Mutating an antibody Fv against dephospho-CoA kinase

The target is dephospho-CoA kinase from Bacillota.

Target sequence: MANNVKVILIGGSPMIGKTTLATELALKYRYNCISTDDIGEIVQTIIDINPMKDFDYREYYIKNSVEKLIKETLKYHKEIWKPIKHLIEIHSEWSNPIIIEGWALYPKLLRNIDKSNIKCLWLIAGENVLEKRILDKKEFYKGASNKEKMISNYLKRSKWHNKKIYDEVVELDDDYIMIDKDLTKEELVDKAMQLLSGNSE

Starting Fv, with the heavy chain (HC) and light chain (LC) each numbered sequentially: VH: QVQLVQSGAEVKKPGSSVKVSCKASGGSLSNLAVSWVRQAPGQGLEWMGGILPLIDLTNYAQKFQGRVTITADESSAYMELSSLRSEDTAVYYCATSLDEDDEDVLAYWGQGTLVTVSS VL: DIQMTQSPSTLSASVGDRVTITCRASQNVKKFLAWYQQKPGKAPNLLIYKASTLHTGVPSRFSGSGSGTEFTLTISSLQPDDLATYYCQQSYRWITFGQGTKVEVK

The two are predicted to dock like this:
Amino acid sequence: MANNVKVILIGGSPMIGKTTLATELALKYRYNCISTDDIGEIVQTIIDINPMKDFDYREYYIKNSVEKLIKETLKYHKEIWKPIKHLIEIHSEWSNPIIIEGWALYPKLLRNIDKSNIKCLWLIAGENVLEKRILDKKEFYKGASNKEKMISNYLKRSKWHNKKIYDEVVELDDDYIMIDKDLTKEELVDKAMQLLSGNSE
Amino acid sequence: QVQLVQSGAEVKKPGSSVKVSCKASGGSLSNLAVSWVRQAPGQGLEWMGGILPLIDLTNYAQKFQGRVTITADESSAYMELSSLRSEDTAVYYCATSLDEDDEDVLAYWGQGTLVTVSS
Amino acid sequence: DIQMTQSPSTLSASVGDRVTITCRASQNVKKFLAWYQQKPGKAPNLLIYKASTLHTGVPSRFSGSGSGTEFTLTISSLQPDDLATYYCQQSYRWITFGQGTKVEVK
Repeated sequence: MANNVKVILIGGSPMIGKTTLATELALKYRYNCISTDDIGEIVQTIIDINPMKDFDYREYYIKNSVEKLIKETLKYHKEIWKPIKHLIEIHSEWSNPIIIEGWALYPKLLRNIDKSNIKCLWLIAGENVLEKRILDKKEFYKGASNKEKMISNYLKRSKWHNKKIYDEVVELDDDYIMIDKDLTKEELVDKAMQLLSGNSE
Repeated sequence: QVQLVQSGAEVKKPGSSVKVSCKASGGSLSNLAVSWVRQAPGQGLEWMGGILPLIDLTNYAQKFQGRVTITADESSAYMELSSLRSEDTAVYYCATSLDEDDEDVLAYWGQGTLVTVSS
Repeated sequence: DIQMTQSPSTLSASVGDRVTITCRASQNVKKFLAWYQQKPGKAPNLLIYKASTLHTGVPSRFSGSGSGTEFTLTISSLQPDDLATYYCQQSYRWITFGQGTKVEVK
């Protein structure tokens, strides 16, 4: 990877392996690492942006239409974009190198940022892999009043998010990793490092 | 479909400021992008800047950085241009995005506001 | 900034003619290109976005093509209502317009 890279951005849908990849790359490059989920939690202490504030999180997925879940996800991600952009710019300009990962990163939002020392990597799920991983997340659904409804709505919103990232990646001709079969951690890291090296030029 | 109505024509002296308003009806600006575009007499279109009202995120074309201020609320957007010169004589348009996803597509336009800067 | 150059600057055509307007970007703008029509004394109207997607209500005689640095707006059979100035606009990085192409009656 080029010596002047200060920020690595890793996007993709929940449960696709962004955090695992970000953690492994941070160890290898000795970079700091933060999730957009953590940024969102910090911002929520200052302004009221949490769409689930009036719900147990399981009831949020059960009682709302998929259309509403999608609309509120986009609004939430736009509301935390300004803090995320600021963090990218600080680390690009003068702070220590960082990896930022999260589902709140969108290819189109990054379009107007100076990327001379920034690398972006997008993880895209094959539909079968995404479905399998969402169904296998048993603890997330534990105690739900209607597990089938929660799973169905969460899966539909996740498929929408995955498609949105993919469509934007293709539109912008950005690099991505298609995850259409289970990869070992090592295989995922190797694919990512190959792309990060190729994109330096 | 959002409809945009702009404030009336203005005549200004060099060195002064102008503030043009853009009022939405038939919908809210909250989830749209709003851009300001000007057109000098006999000239083409020039993007000045824009705002995402939901998050108060502004972007300005480099040419206007430091002279333009764009603000908005849920029903109106405003553009203020300071230190006016004769070459700022133009029709000023507001325009909204097509939708929440295509914020860079200027789908719906106001009728325009003529600003004349003369001594 | 990304410069957008249209050609021709002025085009004379008869009703029924096929009209082609080109737009060249100084950098690769992928498919982030829109076309606008402006009649005298009126605000611009969106015709095409994403290089080739026709905006709702725009007649099917209008079409757009291209990607990267070269784009084309085509009017398959010019109508009297199409006599206007046409602008391209990139939005890959910020927003910039071409200088315009005026379509006149021959």

Nothing here was measured: every structure and every effect on binding is a prediction.

1. LC K30R, in CDR-L1, was predicted to bind better. The lysine had rested against target L172 and D173, where a helix gives way to a loop, and formed a salt bridge with D173. Arginine stayed against both residues but traded the salt bridge for a hydrogen bond to the backbone of L172. Its broad guanidinium group is well suited to reaching a backbone carbonyl, which may explain the gain. The mutant became the working design.

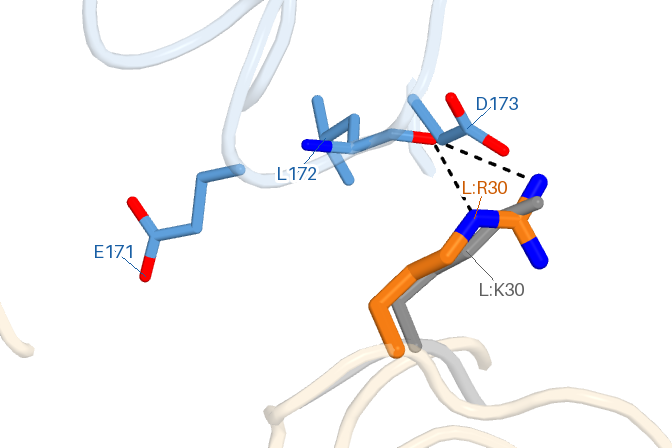
LC K30R beside target E171, L172 and D173, with the old side chain in gray, the new one in orange and the target's residues in blue. The close-ups each come from a single predicted structure, whose polar contacts are dashed; only those that persist from model to model count as bonds in the text.

2. HC D56E, in CDR-H2, left predicted binding essentially unchanged. The aspartate's contact had been a backbone hydrogen bond with target K82, whereas glutamate only grazed that lysine. Keeping the charge and adding a methylene apparently offered no advantage, and D56 stayed.

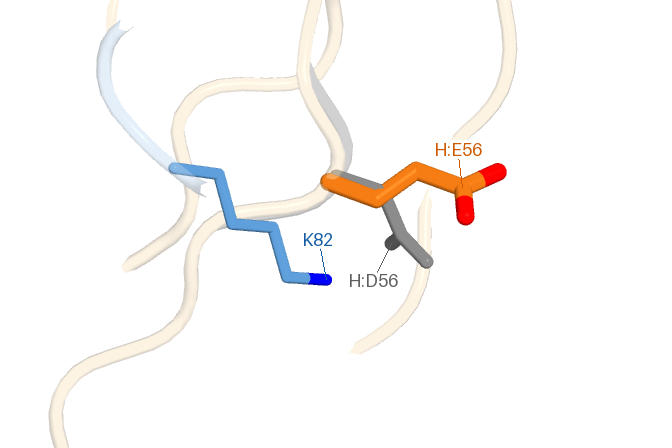
HC D56E with target K82.

3. LC F32K was expected to be a much weaker binder. This CDR-L1 phenylalanine had been nestled among target K108, R111, E171 and L172, and with lysine in its place the complex could not be modelled reliably. An aromatic ring can lie against leucine and the hydrocarbon stems of charged side chains. Lysine probably failed to supply that flat surface, while also bringing a positive charge near two basic residues. The mutation was dropped.

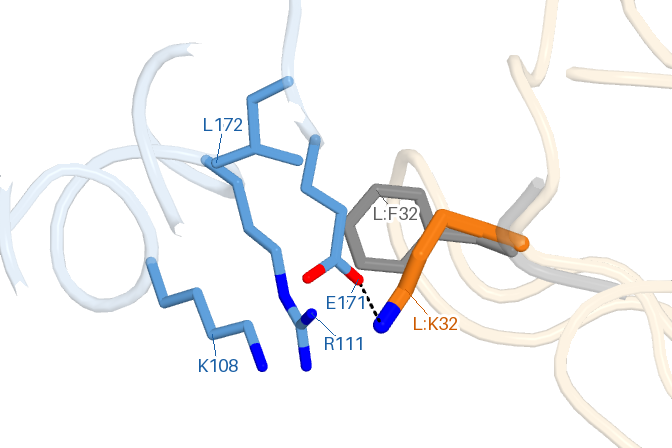
LC F32K among target K108, R111, E171 and L172.

4. For LC R93S, in CDR-L3, the predicted effect was negative. Arginine had leaned on target N112 and hydrogen-bonded to the backbone of I113, while serine hardly reached R111 or N112. Next door, LC Y92 lost its backbone hydrogen bond with target R111, although HC D104 moved into closer contact with that residue. Serine was probably too short to hold this target loop, so R93 was retained.

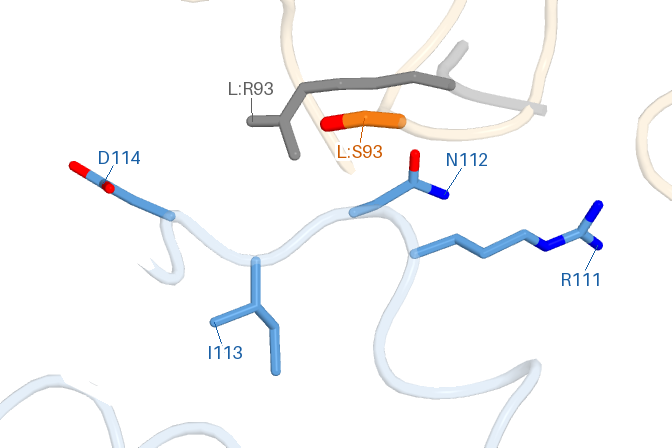
LC R93S near target R111, N112, I113 and D114.

5. LC R30H/F32K/W94H underperformed badly in silico. The mutations removed the arginine that held target L172 and D173, the ring beside K108 and R111, and the CDR-L3 tryptophan that lay against N112. No dependable binding arrangement emerged, so there were no new contacts to interpret. F32K alone had done similar damage in round 3, which left the two histidines unjudged. None of the three was kept.

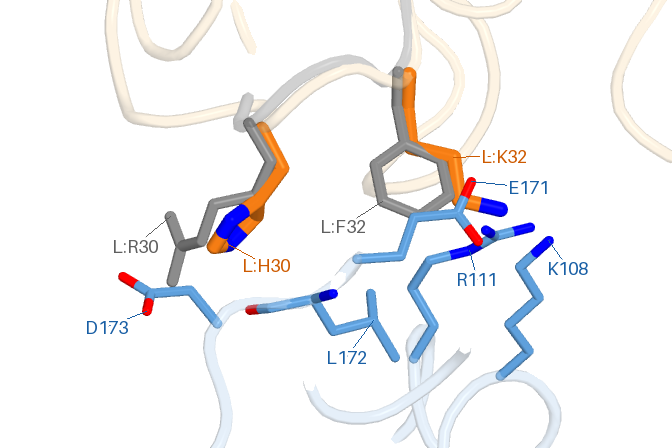
LC F32K and R30H with target K108, R111, E171, L172 and D173, the variant laid onto the earlier design's pose.

6. LC R30V/F32W/S91Y was predicted to bind far worse. The original residues had together covered target K108, R111 and E171 through D173, with LC S91 of CDR-L3 making a backbone hydrogen bond to R111. The variant's placement on the target was too uncertain to read. Valine lacks arginine's hydrogen-bonding tip, and the two larger aromatics may have crowded the interface, but the blame could not be divided. The working design stood.

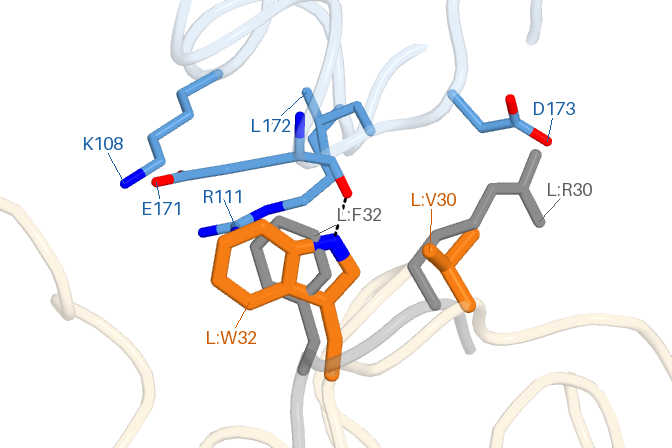
LC F32W and R30V with target K108, R111, E171, L172 and D173.

7. HC L54I/I55R, in CDR-H2, outperformed the working design in silico. At position 54, leucine had touched target K75, and isoleucine reached both K75 and K78 on the same helix. At position 55, contact shifted from target E79 to K78, putting arginine's positive charge near a lysine. HC D56 also settled against target K82 and formed a salt bridge, while LC Y92 lost its backbone hydrogen bond with R111. A closer fit along the helix plausibly outweighed the repulsion, though neither mutation could be credited separately. Both were carried forward.

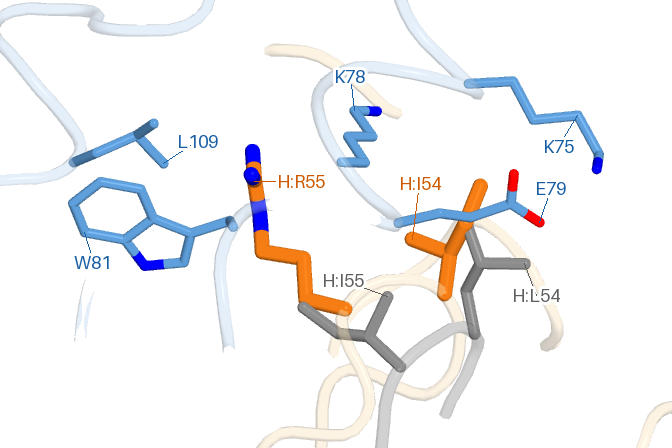
HC I55R and L54I beside target K75, K78, E79, W81 and L109.

8. The predicted effect of HC L57E, also in CDR-H2, was positive. Leucine had rested on target K82, whereas glutamate only brushed W81 and K85. The more visible changes were nearby: HC R55 gained contact with target W81 and L109 and no longer had its charge close to K78, while HC D56 lost a backbone hydrogen bond with K82. An acid suits this lysine-rich helix, and later models did show E57 in a salt bridge with K85, but the benefit may partly have come from reseating R55. E57 joined the working design.

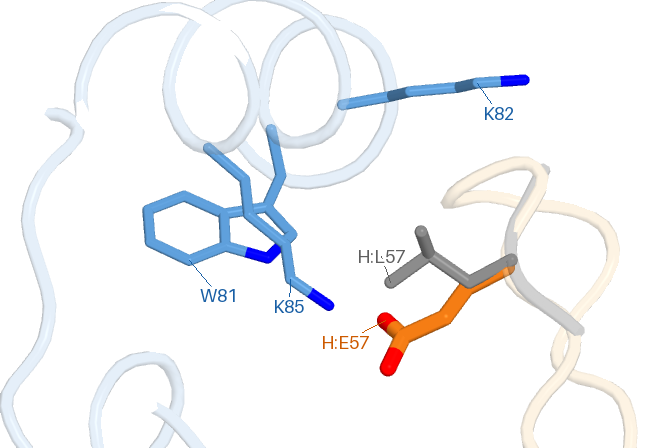
HC L57E near target W81, K82 and K85.

9. HC R55I/D102W was expected to be a far weaker binder. Arginine had stretched across target K78, W81 and L109, and the shorter isoleucine merely skimmed the helix from K78 to K82. In CDR-H3, D102 had no consistent partner, and tryptophan found only target E171. HC D56 also lost its hold on K82, salt bridge included, and LC R93 came away from N112. The loosening of CDR-H2 was a plausible cause, although the paired mutations left that unproven. The variant was set aside.

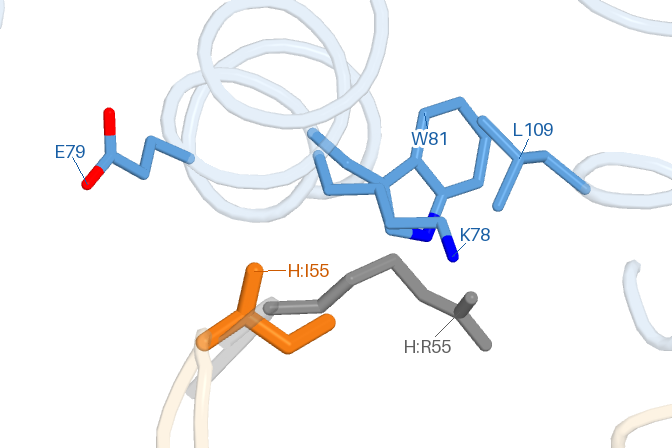
HC R55I with target K78, E79, W81 and L109.

10. HC E103D, in CDR-H3, was predicted to bind worse. Glutamate had been in marginal contact with target K78, and the shorter aspartate was in equally marginal contact with R111. HC D104 drew closer to R111, while LC R93 lost touch with N112. These small shifts did not clearly explain the result. The working design kept E103.

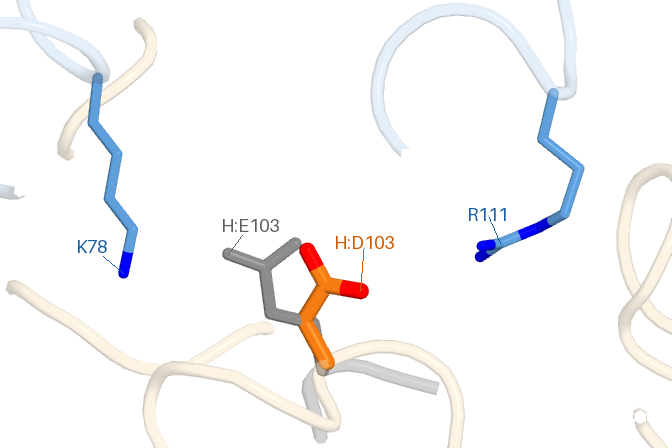
HC E103D with target K78 and R111.

11. HC L52E/D102W/E103D was expected to be a stronger binder. In CDR-H2, position 52 went from having no regular partner to faintly touching target K78. The big change was at 102, where tryptophan replaced an unengaged aspartate, settled among target K78, Y106, K108, L109 and K164, and made a backbone hydrogen bond with R111. D103 formed a salt bridge with K108, though it also sat near the like-charged E171. In exchange, HC E100 lost its backbone hydrogen bond with K78 and HC D101 its salt bridge with K164. Burying a large ring among hydrophobic groups and lysine stems probably helped. Yet D102W had been part of a losing pair in round 9, and E103D had lost alone in round 10, so the gain belonged to the combination. All three entered the working design.

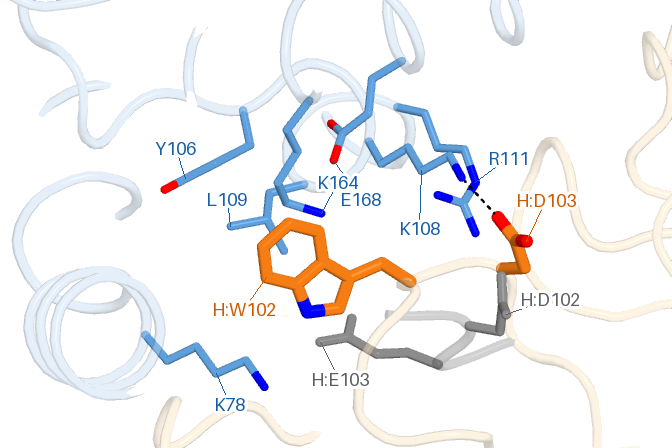
HC D102W and E103D with target K78, Y106, K108, L109, R111, K164 and E168, the old binder laid onto the new pose.

12. LC Y92E, in CDR-L3, had a strongly negative predicted effect. Tyrosine had covered target L172 and made a backbone hydrogen bond with R111, but glutamate scarcely met R111 or N112. The disturbance spread: HC W102 lost its own hydrogen bond with R111, LC F32 left K108, LC R93 left N112, and HC D101 came near the like-charged E168. New contact between LC K50 and target E171 did not make up for this. A carboxylate is a poor cover for leucine, and the ring probably helped position its neighbors too. Y92 stayed.

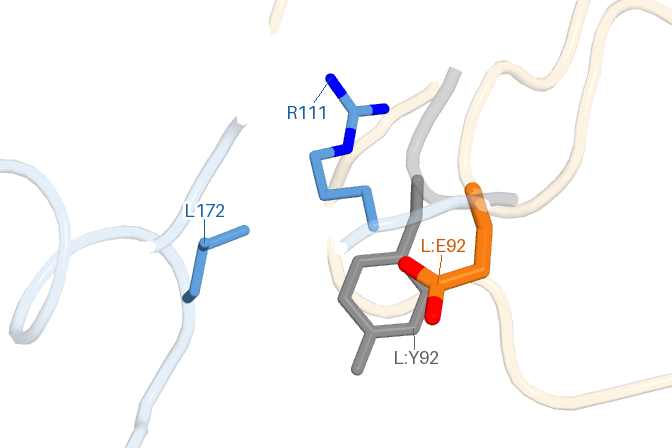
LC Y92E with target R111 and L172.

13. LC R30I/F32Y fell far behind the working design in silico. Isoleucine still touched target L172 but gave up arginine's backbone hydrogen bond and its contact with D173. Tyrosine kept the phenylalanine's partners and added a hydrogen bond to E171. Elsewhere, HC D101 regained its salt bridge with K164 and LC Y92 gained contact with R111, while LC R93 slipped off N112. The added polar contacts did not translate into a predicted benefit, and neither mutation was adopted.

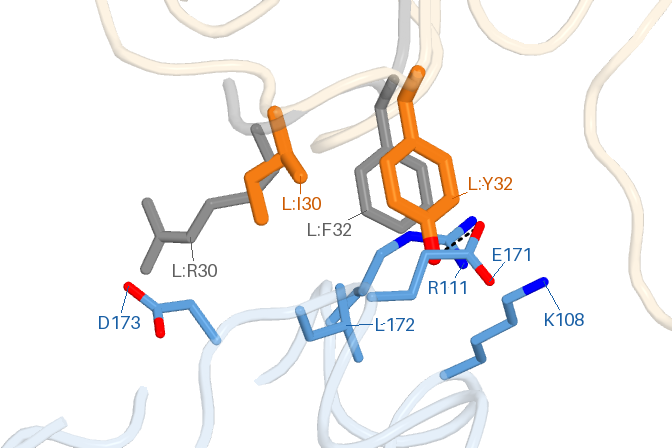
LC F32Y and R30I with target K108, R111, E171, L172 and D173.

14. LC F32Y on its own was predicted to bind much worse. The ring still sat among target K108, R111, E171 and L172, this time without a hydrogen bond to E171. HC D101 again paired with K164, HC W102 reached L74, and LC R93 again lost N112. The contacts did little to explain so large a drop, although the site may have had little room for a hydroxyl. F32Y could therefore have accounted for round 13 without any help from R30I. Phenylalanine remained.

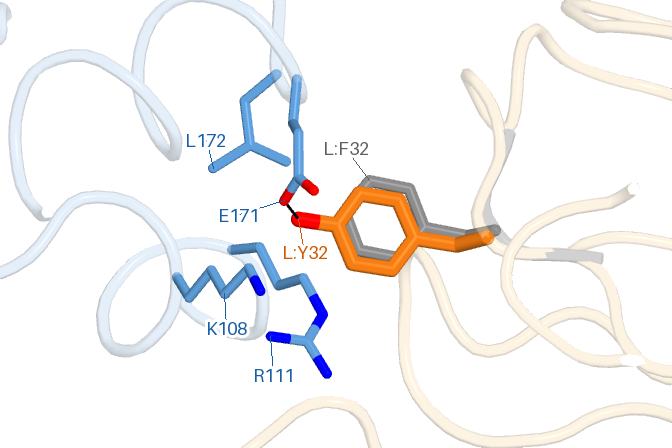
LC F32Y among target K108, R111, E171 and L172.

15. HC I54R was neutral in silico. Like isoleucine, arginine lay along target K75, K78 and E79. It added a salt bridge with E79 but also placed its charge near K75, and HC W102 picked up contact with L74. Attraction and repulsion may have roughly cancelled on this mixed-charge surface. The working design kept I54.

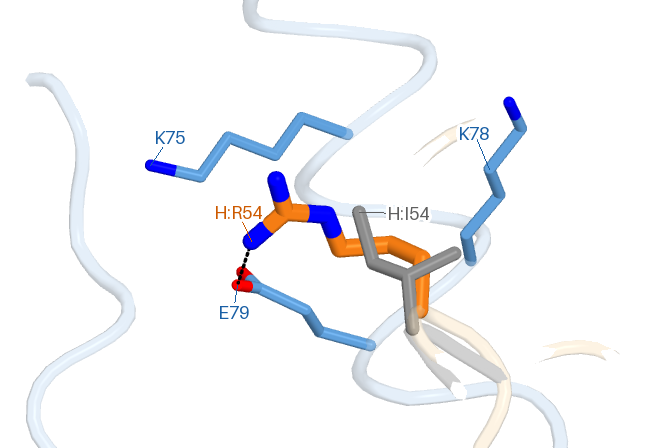
HC I54R beside target K75, K78 and E79.

16. HC I54F/R55I/E57Y was expected to be a weaker binder. Phenylalanine kept contact with target K78 and E79 but lost K75, and isoleucine kept K78 and W81 but fell short of L109. Tyrosine exchanged the salt bridge with K85 for a hydrogen bond and close contact with N112. Reduced reach and the lost charge pair could both have contributed, but no single mutation was isolated. The variant was not carried forward.

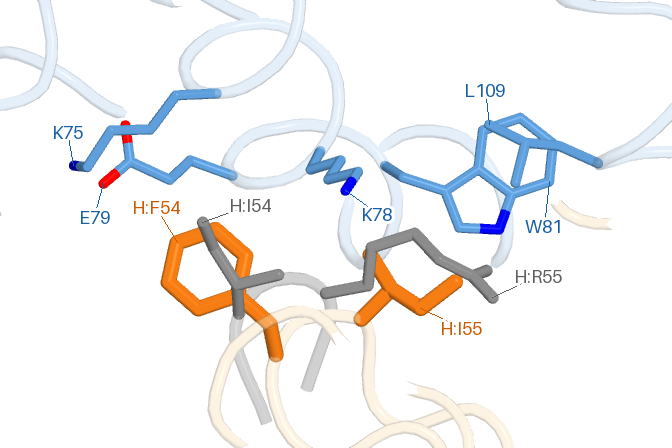
HC R55I and I54F with target K75, K78, E79, W81 and L109.

The best design overall came from round 11 and carried LC K30R together with HC L52E/L54I/I55R/L57E/D102W/E103D. It was predicted to bind far better than the starting Fv, with a confidently modelled interface.

Final sequence: VH: QVQLVQSGAEVKKPGSSVKVSCKASGGSLSNLAVSWVRQAPGQGLEWMGGIEPIRDETNYAQKFQGRVTITADESSAYMELSSLRSEDTAVYYCATSLDEDWDDVLAYWGQGTLVTVSS VL: DIQMTQSPSTLSASVGDRVTITCRASQNVRKFLAWYQQKPGKAPNLLIYKASTLHTGVPSRFSGSGSGTEFTLTISSLQPDDLATYYCQQSYRWITFGQGTKVEVK

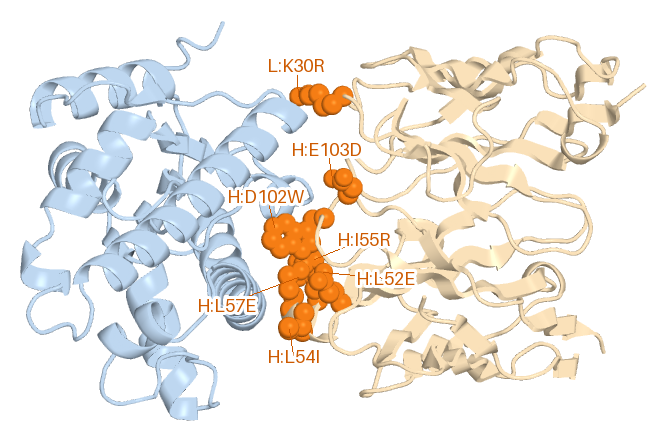
The whole final complex, with the target in pale blue, the binder in pale orange and the side chains that differ from the start as orange spheres.

On the light chain, the predictions favored aromatic cover for the target surface around R111 and L172: phenylalanine at LC 32 and tyrosine at LC 92. They also favored arginines at LC 30 and LC 93, both able to hydrogen-bond to the target's backbone. LC S91 and W94 added backbone hydrogen bonds with R111 and N112, though neither was tested alone. The changes to avoid were lysine or even tyrosine at LC 32, glutamate at LC 92 and serine at LC 93.

On the heavy chain, the predictions favored large side chains against the target's hydrophobic groups, with acids facing the surrounding positive charges. HC W102 filled the site around target Y106 and L109, and HC R55 reached W81 and L109, while HC D56, E57, D103 and D104 paired with K82, K85, K108 and R111, respectively. HC 54 accepted isoleucine or arginine about equally, but both variants that returned HC 55 to isoleucine were predicted to bind worse. W102 and D103 were favored only as a set with HC E52, in a design that retained R55, so they are best carried over together.